# Minibinder design review: a Streptomyces Ig-like domain-containing protein

The target is an Ig-like domain-containing protein from Streptomyces.

Target sequence: MMGFLVGPGAVSAHAAANCSGNQHLHFQPGLKLQPVEPPNSQLPKVKVSTDGGTYSCPLPLGESMTVTSVSIDVFASCVTSRDPDGTIVLNWPQAHAQGDKTSTIKVASFGISNGPSSGSKLIIIGGDVQSGRFTGQKATIQVTATASDTTKCQTSQGLQDLTGVATAVFT

Starting minibinder: NEEFERSRALITKQSTKNVKFLVASHRESMKTASPEEREMYQRSFEEALAQFKQIPEAQMRQVAEAERQ

The predicted pose of the binder on its target:
């Protein structure tokens, strides 16, 4: 297993792709700090989508990448999550073969952990590339939410929209 | 070689964009921050800024390793 980026300073030893950029995520309903009132402290089912994400990738050398679709159902709050199900679709506009111009990721994990800075959170999405470029590889997308984002978890609407600095790594 | 230099240039360009985005986002958040929120937002911003320096460093190491091979 190659190293995965967990947090901004993590080092991936061998990656087919290593990208950074900005990623938008939309949560419906918004993520809240606590899941629910007792006795039903059950996590709500949240639909995760995106208005887009754009990345520059030093690997593959000199490429760009965009995330065009996020469609995930997950039981989640701002502090924990379980049972993600869905897909992420990306474009690789500089790939040579037409079949390599997209990747489709089957989501296998969706995590929310404390970021390395006070009040920040990392949203970490992992999955397997099911089709297109890098089929058979693992993909990890990390999105940083700062304290100004995470304080929205305490509002009645919750955290509905997050645009953060993100990394995407394929191994 | 040209492709490795292009990748290094992309690392730097994207790092600059990430910092600019963080600064702009911080500015917007501070416009409506309560007195209680301002100190927390400032600390979170400063820590995030420091962390974002680590991304280009890790990416530069990967490009250098690829070039040696």
């Amino acid at each position: 297993m190659m190293g995965f980026l967990v947090g901004p300073g993590a080092v991936s030893a061998h990656a087919a792709a290593n990208c950074s950029g900005n990623q938008h995520l939309h949560f419906q309903p918004g993520l809240k700090l606590q899941p629910v009132e007792p006795p039903n402290s059950q996590l709500p089912k949240v639909k995760v989508s995106t208005d887009g994400g754009t990345y520059s990738c030093p690997l593959p050398l000199g490429e760009s990448m965009t995330v065009t679709s996020v469609s995930i159902d997950v039981f989640a709050s701002c502090v924990t999550s379980r049972d993600p199900d869905g897909t992420i679709v990306l474009n690789w506009p500089q790939a040579h073969a037409q079949g390599d111009k997209t990747s489709t990721i089957k989501v296998a994990s969706f995590g929310i952990s404390n970021g390395p800075s006070s009040g920040s959170k990392l949203i970490i999405i992992g999955g397997d590339v099911q089709s297109g470029r890098f089929t058979g590889q693992k993909a990890t997308i990390q999105v940083t939410a700062t304290a100004s984002d995470t304080t929205k978890c305490q509002t009645s609407q919750g955290l509905q929209d997050l645009t953060g600095v993100a990394t995407a790594v394929f191994t | 070689n040209e492709e490795f230099e292009r990748s290094r240039a992309l690392i730097t360009k994207q790092s600059t964009k990430n910092v600019k985005f963080l600064v702009a986002s911080h500015r917007e958040s501070m416009k409506t921050a309560s007195p209680e929120e301002r100190e927390m937002y400032q600390r979170s911003f400063e820590e995030a800024l420091a962390q974002f320096k680590q991304i280009p460093e890790a990416q530069m190491r990967q490009v250098a390793e690829a070039e040696r091979q």

All structures and binding effects described here are model predictions, not experimental findings.

## I11→L

With I11→L, predicted target binding is diminished. Binder I11, in helix 1, rests against target P58, and the leucine candidate cannot be placed reliably. Both side chains are hydrophobic and equal in size, so the shape of isoleucine may matter here.

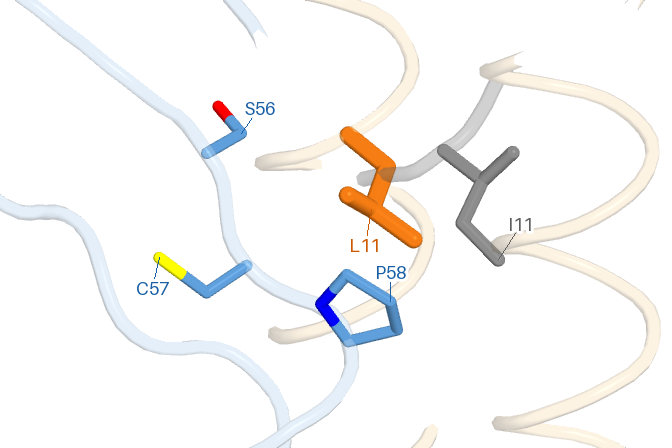
I11→L beside target S56, C57 and P58, with the old side chain gray, the new one orange and target residues blue. Each close-up shows one of several predicted models, with close polar atoms joined by dashes; the text follows the consensus of the predictions, so the two can differ.

## N18→M + Q59→N

The model's verdict on N18→M + Q59→N is impaired binding. Binder N18, in helix 1, only grazes target S20, G21, N22 and V165, while binder Q59, in helix 2, leans on target P58. No dependable complex emerges, and either edit could be responsible.

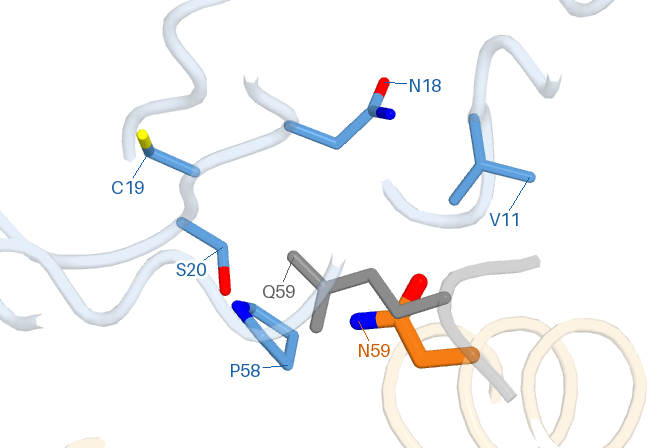
Q59→N near target N18, S20 and P58.

## E3→L + S7→Q + L22→V + Q59→G

Per the model, E3→L + S7→Q + L22→V + Q59→G probably impairs recognition of the target. Binder E3 and L22 have no lasting contacts in the parent sequence, but S7 and Q59 both meet target P58, the serine through a backbone hydrogen bond. Disturbing that patch is a plausible cause, although the candidate's placement is too uncertain to show it.

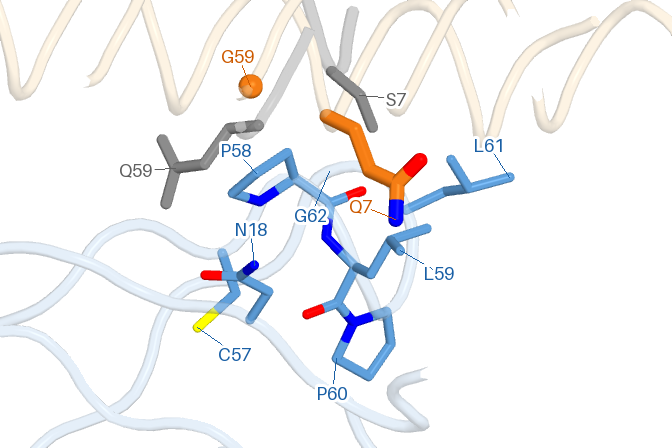
S7→Q and Q59→G, laid onto the parent's pose, near target N18, P58 and G62.

## Y41→M

I'd call Y41→M a predicted loser for binding. Binder Y41, in helix 2, covers target A147, S148 and T151 and hydrogen-bonds to T151. Methionine yields no trustworthy pose, suggesting that a flexible chain is a poor substitute for the ring in this background.

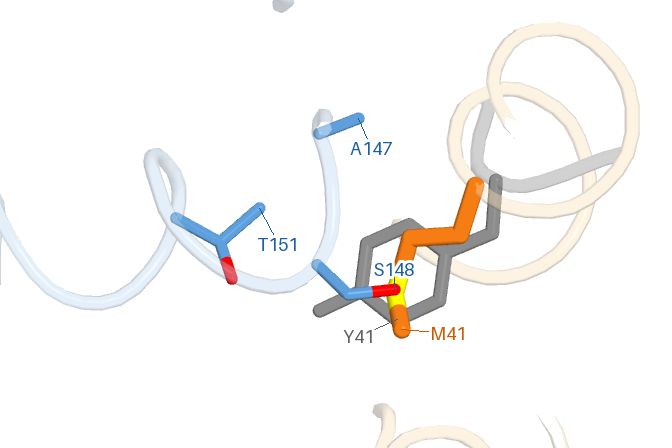
Y41→M beside target A147, S148 and T151.

## S25→K

The binder with S25→K is predicted to outbind the parent sequence by a wide margin. Serine at this helix 1 position makes no stable contact. Lysine forms a salt bridge with target D149 and a hydrogen bond to the backbone of target T163, so its reach and positive charge probably explain the gain. Binder F21 also picks up target V165, while binder S29 loses its hydrogen bond to target S148. The edit is carried forward.

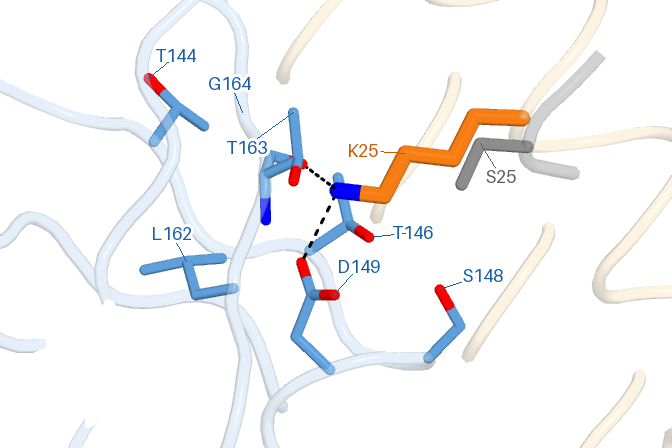
S25→K among target T146, D149 and T163.

## L10→A + Q14→F + K20→A + F21→T

With L10→A + Q14→F + K20→A + F21→T, all in helix 1, computed binding is greatly diminished. Binder A10 gives up leucine's packing on target P58 and G62. Binder T21 keeps target N22 but loses T163, G164 and V165. Binder F14 lies against target T54, Y55, S56 and S64 without glutamine's hydrogen bonds to S56, and position 20 stays out of contact. Lost packing and lost bonds may both contribute, despite new hydrogen bonds elsewhere.

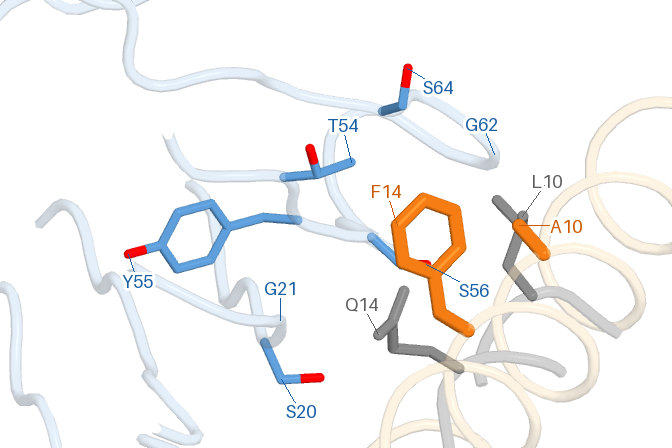
Q14→F and L10→A near target Y55, S56 and G62.

## A48→M + Q51→Y

For A48→M + Q51→Y, the model returns improved binding. In helix 2, binder A48 merely brushes target T146, and binder Q51 has no steady partner. Methionine reaches target P116, S117 and T144, and tyrosine joins it on P116. Covering this loop with larger side chains seems to outweigh the contacts that binder M40 and S44 lose with target A147. Neither edit is isolated, and both enter the parent sequence.

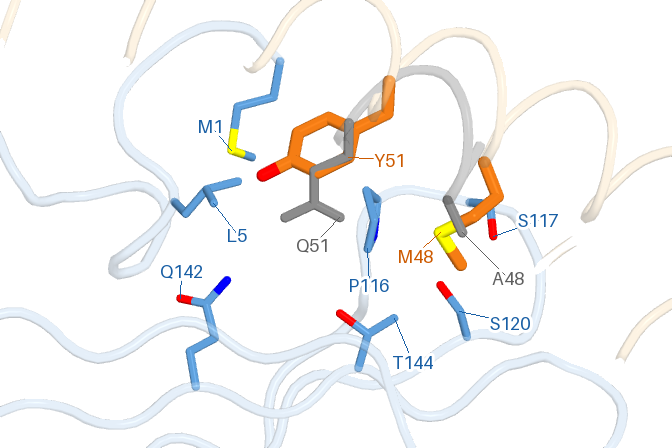
A48→M and Q51→Y around target P116, S117 and T144.

## R6→Q + S29→K + Y51→F + A58→D

According to the model, R6→Q + S29→K + Y51→F + A58→D probably impairs recognition severely. The binder adopts a different pose: its residue 51 leaves target P116 for S109, G126, G127 and K138, and its K29 bonds to the backbones of target V79 and I112. Binder D58 pairs with target K138 but sits near the like charge of D128. The rearrangement cannot be traced to one edit.

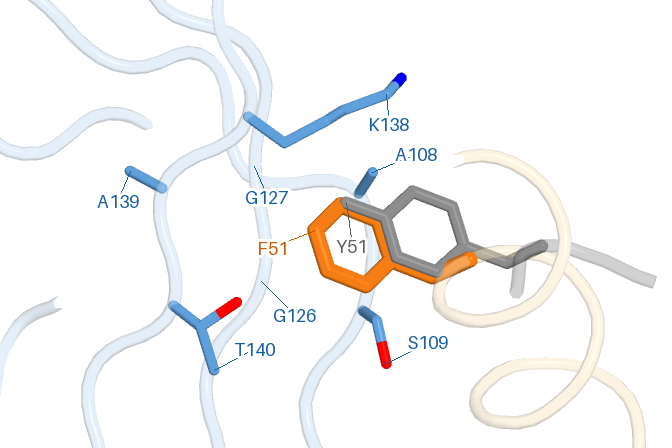
Y51→F, with the old binder laid onto the new pose, near target S109, G126, G127 and K138.

## K25→T + Y41→Q + I55→F + A66→M

I'd rate K25→T + Y41→Q + I55→F + A66→M a heavy loser in predicted binding. No reliable pose results. Threonine cannot reproduce the salt bridge from binder K25 to target D149, a likely cost. However, the candidate also removes the ring over target A147, S148 and T151 and enlarges the alanine touching target L59.

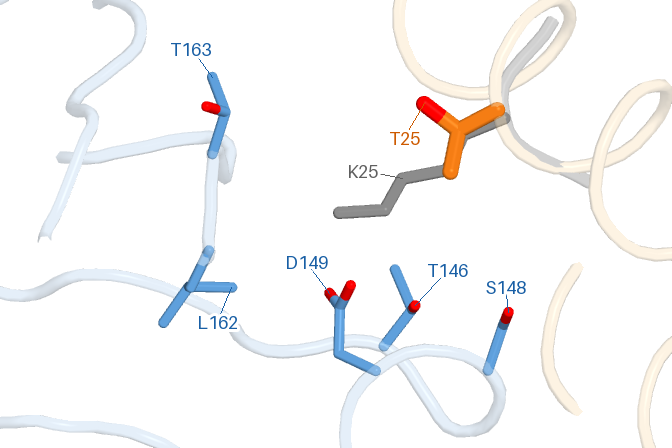
K25→T near target T146, D149 and T163.

## L10→N + S44→A

The binder with L10→N + S44→A is expected to fall far short of the parent sequence. Binder L10 touches target G62, and binder S44, in helix 2, hydrogen-bonds to target S117 and S118. Neither replacement holds a contact. The pose shifts, and binder E47 and M48 also lose contacts with those serines, suggesting that S44 may help position helix 2.

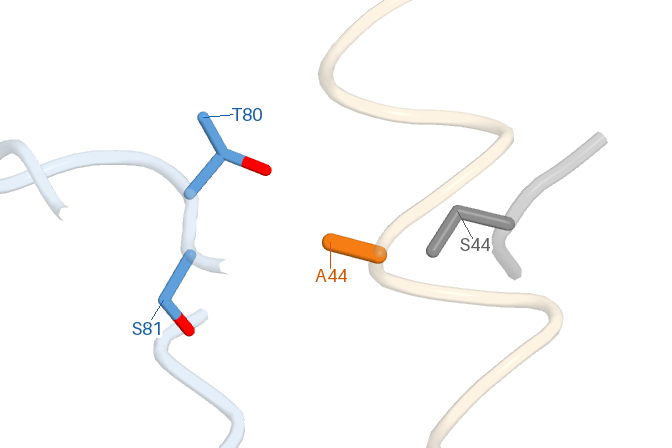
S44→A, with the old binder laid onto the new pose, near target T80 and S81.

## A58→S + Q59→N

With A58→S + Q59→N, modelled binding drops sharply, and no convincing complex forms. In the parent sequence, binder A58 has no regular partner and Q59 only skims target N18 and S20. These contacts do not explain so large a loss.

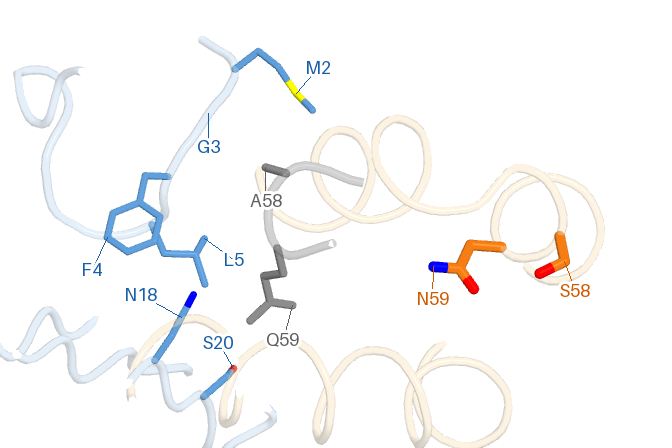
Q59→N and A58→S, laid onto the parent's pose, near target F4, N18 and S20.

## Q14→M + Q59→N

Model output for Q14→M + Q59→N shows strongly impaired binding, with no settled pose. Binder Q14 sits against target S20 and S56, a polar site that may suit methionine poorly. Yet Q59→N also appears in earlier losses, so the methionine cannot be singled out.

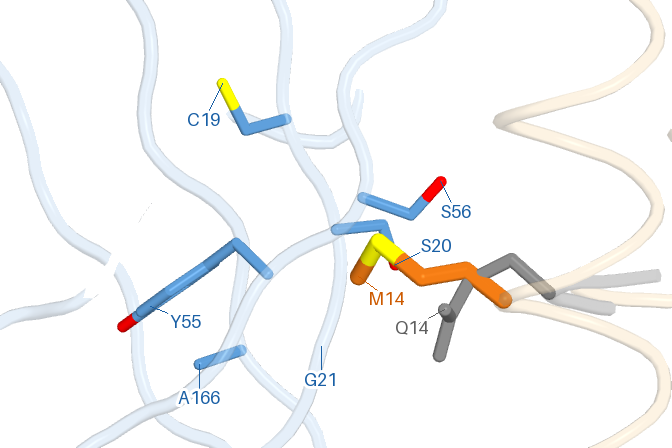
Q14→M, laid onto the parent's pose, near target S20, G21 and S56.

## L22→H + Y41→R + E47→S + Q54→N

Per the model, L22→H + Y41→R + E47→S + Q54→N probably weakens recognition greatly. In the parent sequence, binder L22 meets target V165, binder Y41 covers the target helix around S148, and binder E47 hydrogen-bonds to target S118. Binder Q54 is unengaged. The candidate cannot be positioned with confidence, possibly because several separate patches are disturbed at once.

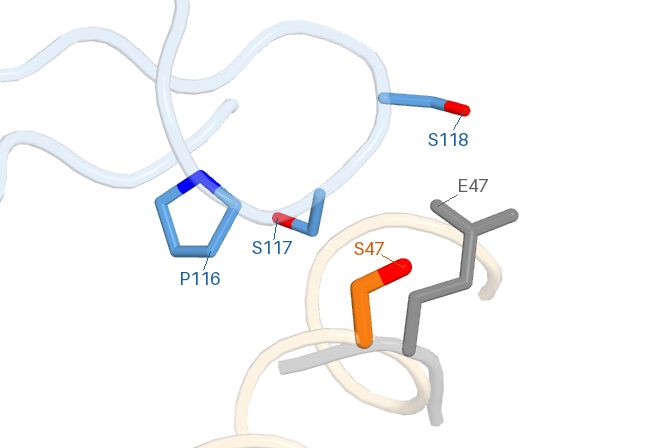
E47→S, laid onto the parent's pose, beside target P116, S117 and S118.

## N18→M + Q59→N on the updated parent sequence

I'd call N18→M + Q59→N a big predicted loser in this background. Binder N18 now hydrogen-bonds to target S20 and touches target V165. Methionine instead meets target N18 and T167 in a shifted pose, and binder N59 holds no contact. Losing the polar link to target S20 may let the helix slide, although the edits remain unseparated.

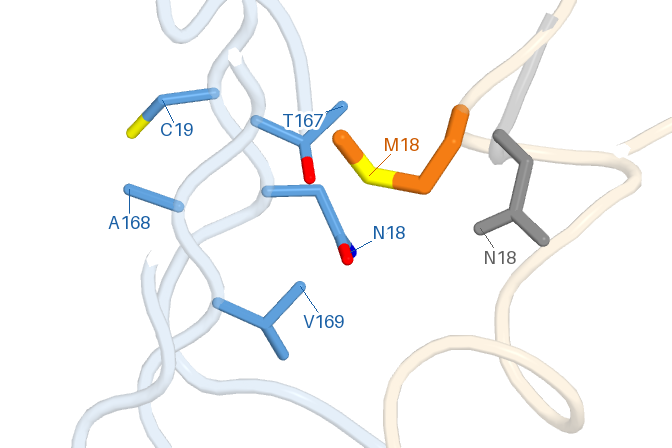
N18→M, with the old binder laid onto the new pose, near target N18 and T167.

## F21→A + S29→R

The binder with F21→A + S29→R is predicted to underperform the parent sequence badly, and its placement is uncertain. Binder F21 lies across target T163, G164 and V165, where the glycine leaves room for a ring that alanine cannot replace. Binder S29 scarcely reaches target S148, but a bulky, charged arginine there could carry its own cost.

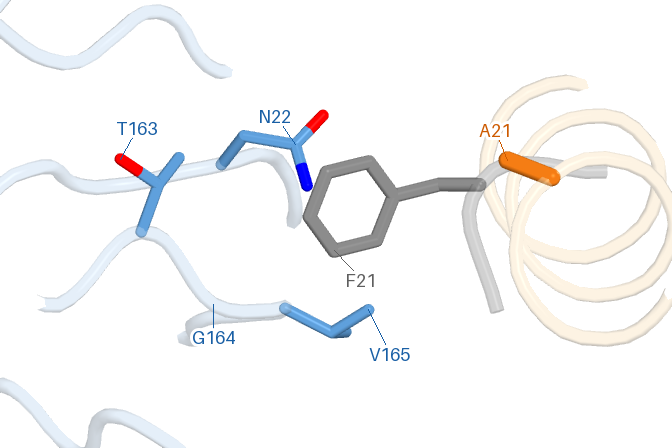
F21→A, laid onto the parent's pose, over target T163, G164 and V165.

## N18→Y + Y41→Q

With N18→Y + Y41→Q, predicted binding is much diminished. Binder Y18 keeps target V165 but lacks the hydrogen bond to target S20. Binder Q41 retains target S148 while losing A147 and T151. The pose shifts, and either change could contribute.

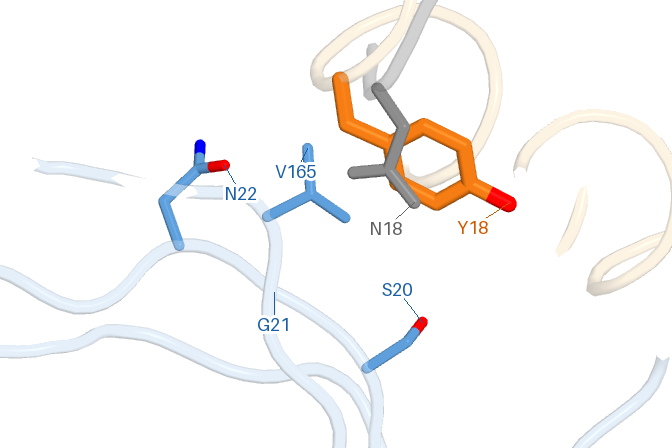
N18→Y near target S20, N22 and V165.

## L10→M + Y41→I

For L10→M + Y41→I, the model reports essentially unaltered binding. Binder M10 extends beyond target G62 to P58 and E63, while binder I41 keeps only target S148. Extra packing at one site may offset a loss at the other, or this background may depend less on the ring. The parent sequence stays as it is.

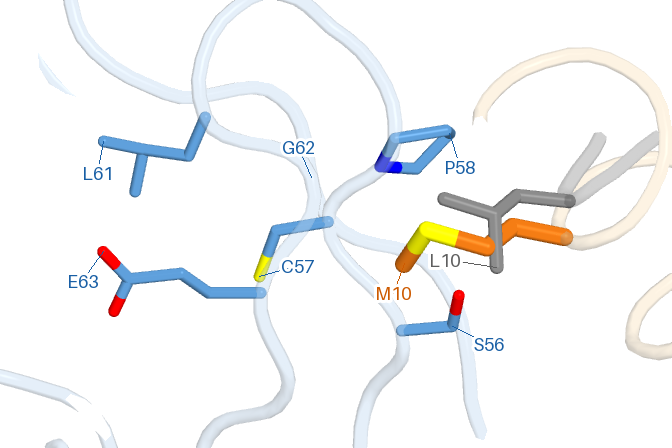
L10→M near target P58, G62 and E63.

## F21→Y + Y41→F + F52→W + Q62→E

Per the model, F21→Y + Y41→F + F52→W + Q62→E probably enhances recognition. Binder Y21 gives up target V165 but adds a hydrogen bond to the backbone of target T163. Binder F41 still covers target A147, S148 and T151, so the tyrosine's hydrogen bond appears dispensable. In helix 2, binder W52 spreads from target V165 to A166 and T167, while binder E62 remains peripheral. Binder Q59 also engages target N18 and P58. No single edit can take the credit, and all are carried forward.

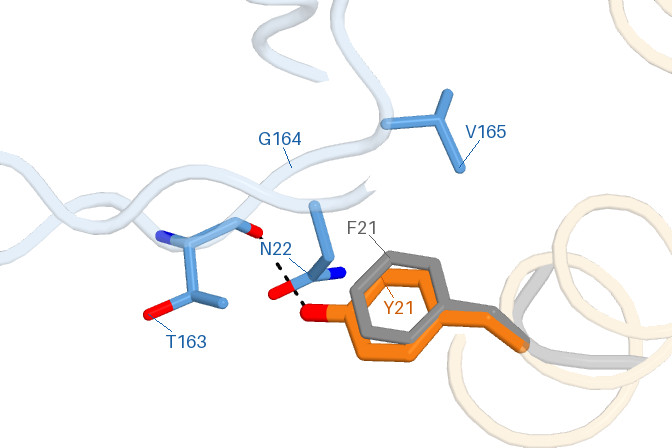
F21→Y beside target T163, G164 and V165.

## Q14→D

I'd judge Q14→D a loser for predicted binding. Binder Q14 packs against target S20 and S56 and hydrogen-bonds to S56. Aspartate bonds to both serines, and binder W52 and Q59 gain contacts with target S20, but binder N18 loses its bond there. That loss, or the cost of burying a charge, may outweigh the additions. Q14 is retained.

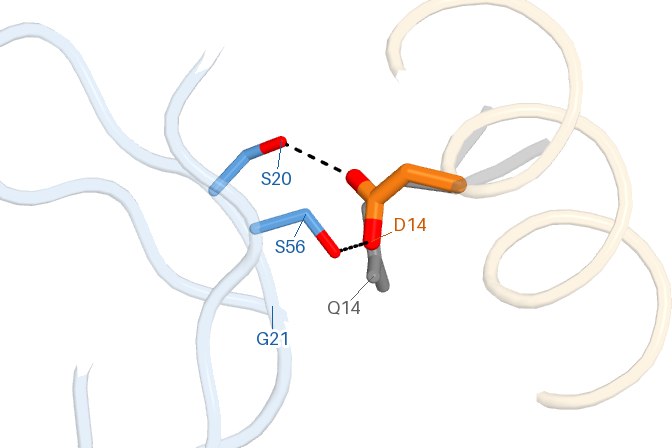
Q14→D near target S20, G21 and S56.

## F21→Y + S25→K + Y41→F + A48→M + Q51→Y + F52→W + Q62→E

Together, these retained edits give the best design, with a confidently modelled interface and far better predicted binding than the start.

Final sequence: NEEFERSRALITKQSTKNVKYLVAKHRESMKTASPEEREMFQRSFEEMLAYWKQIPEAQMREVAEAERQ

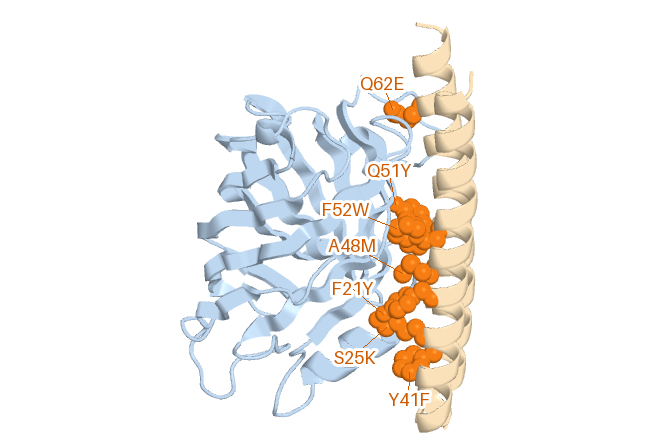
The final complex, with the target pale blue, the binder pale orange and side chains that differ from the start as orange spheres.

## What this target wants from a binder

On helix 1, the predictions favor a long, positive side chain at position 25 to reach target D149 and the T163 backbone. Lysine there is the only gain traced to a single edit. They also favor an aromatic ring at 21 over target G164, neutral amides at 14 and 18 facing target S56 and S20, and hydrophobic residues at 10 and 11 against the target loop from P58 to G62, with isoleucine preferred to leucine at 11.

On helix 2, the favored design places a ring at 41 on the target helix around S148, methionine and tyrosine at 48 and 51 around target P116, and tryptophan at 52 along target V165 to T167. Polar binder residues S44 and E47 hydrogen-bond to the target's S117 and S118 loop.

The predictions argue against aspartate at binder position 14 and, in the starting background, methionine at 41. Candidates that shrink residue 21, shorten Q59, or replace binder N18, S44 or E47 also fare worse, although those warnings rest on combined edits.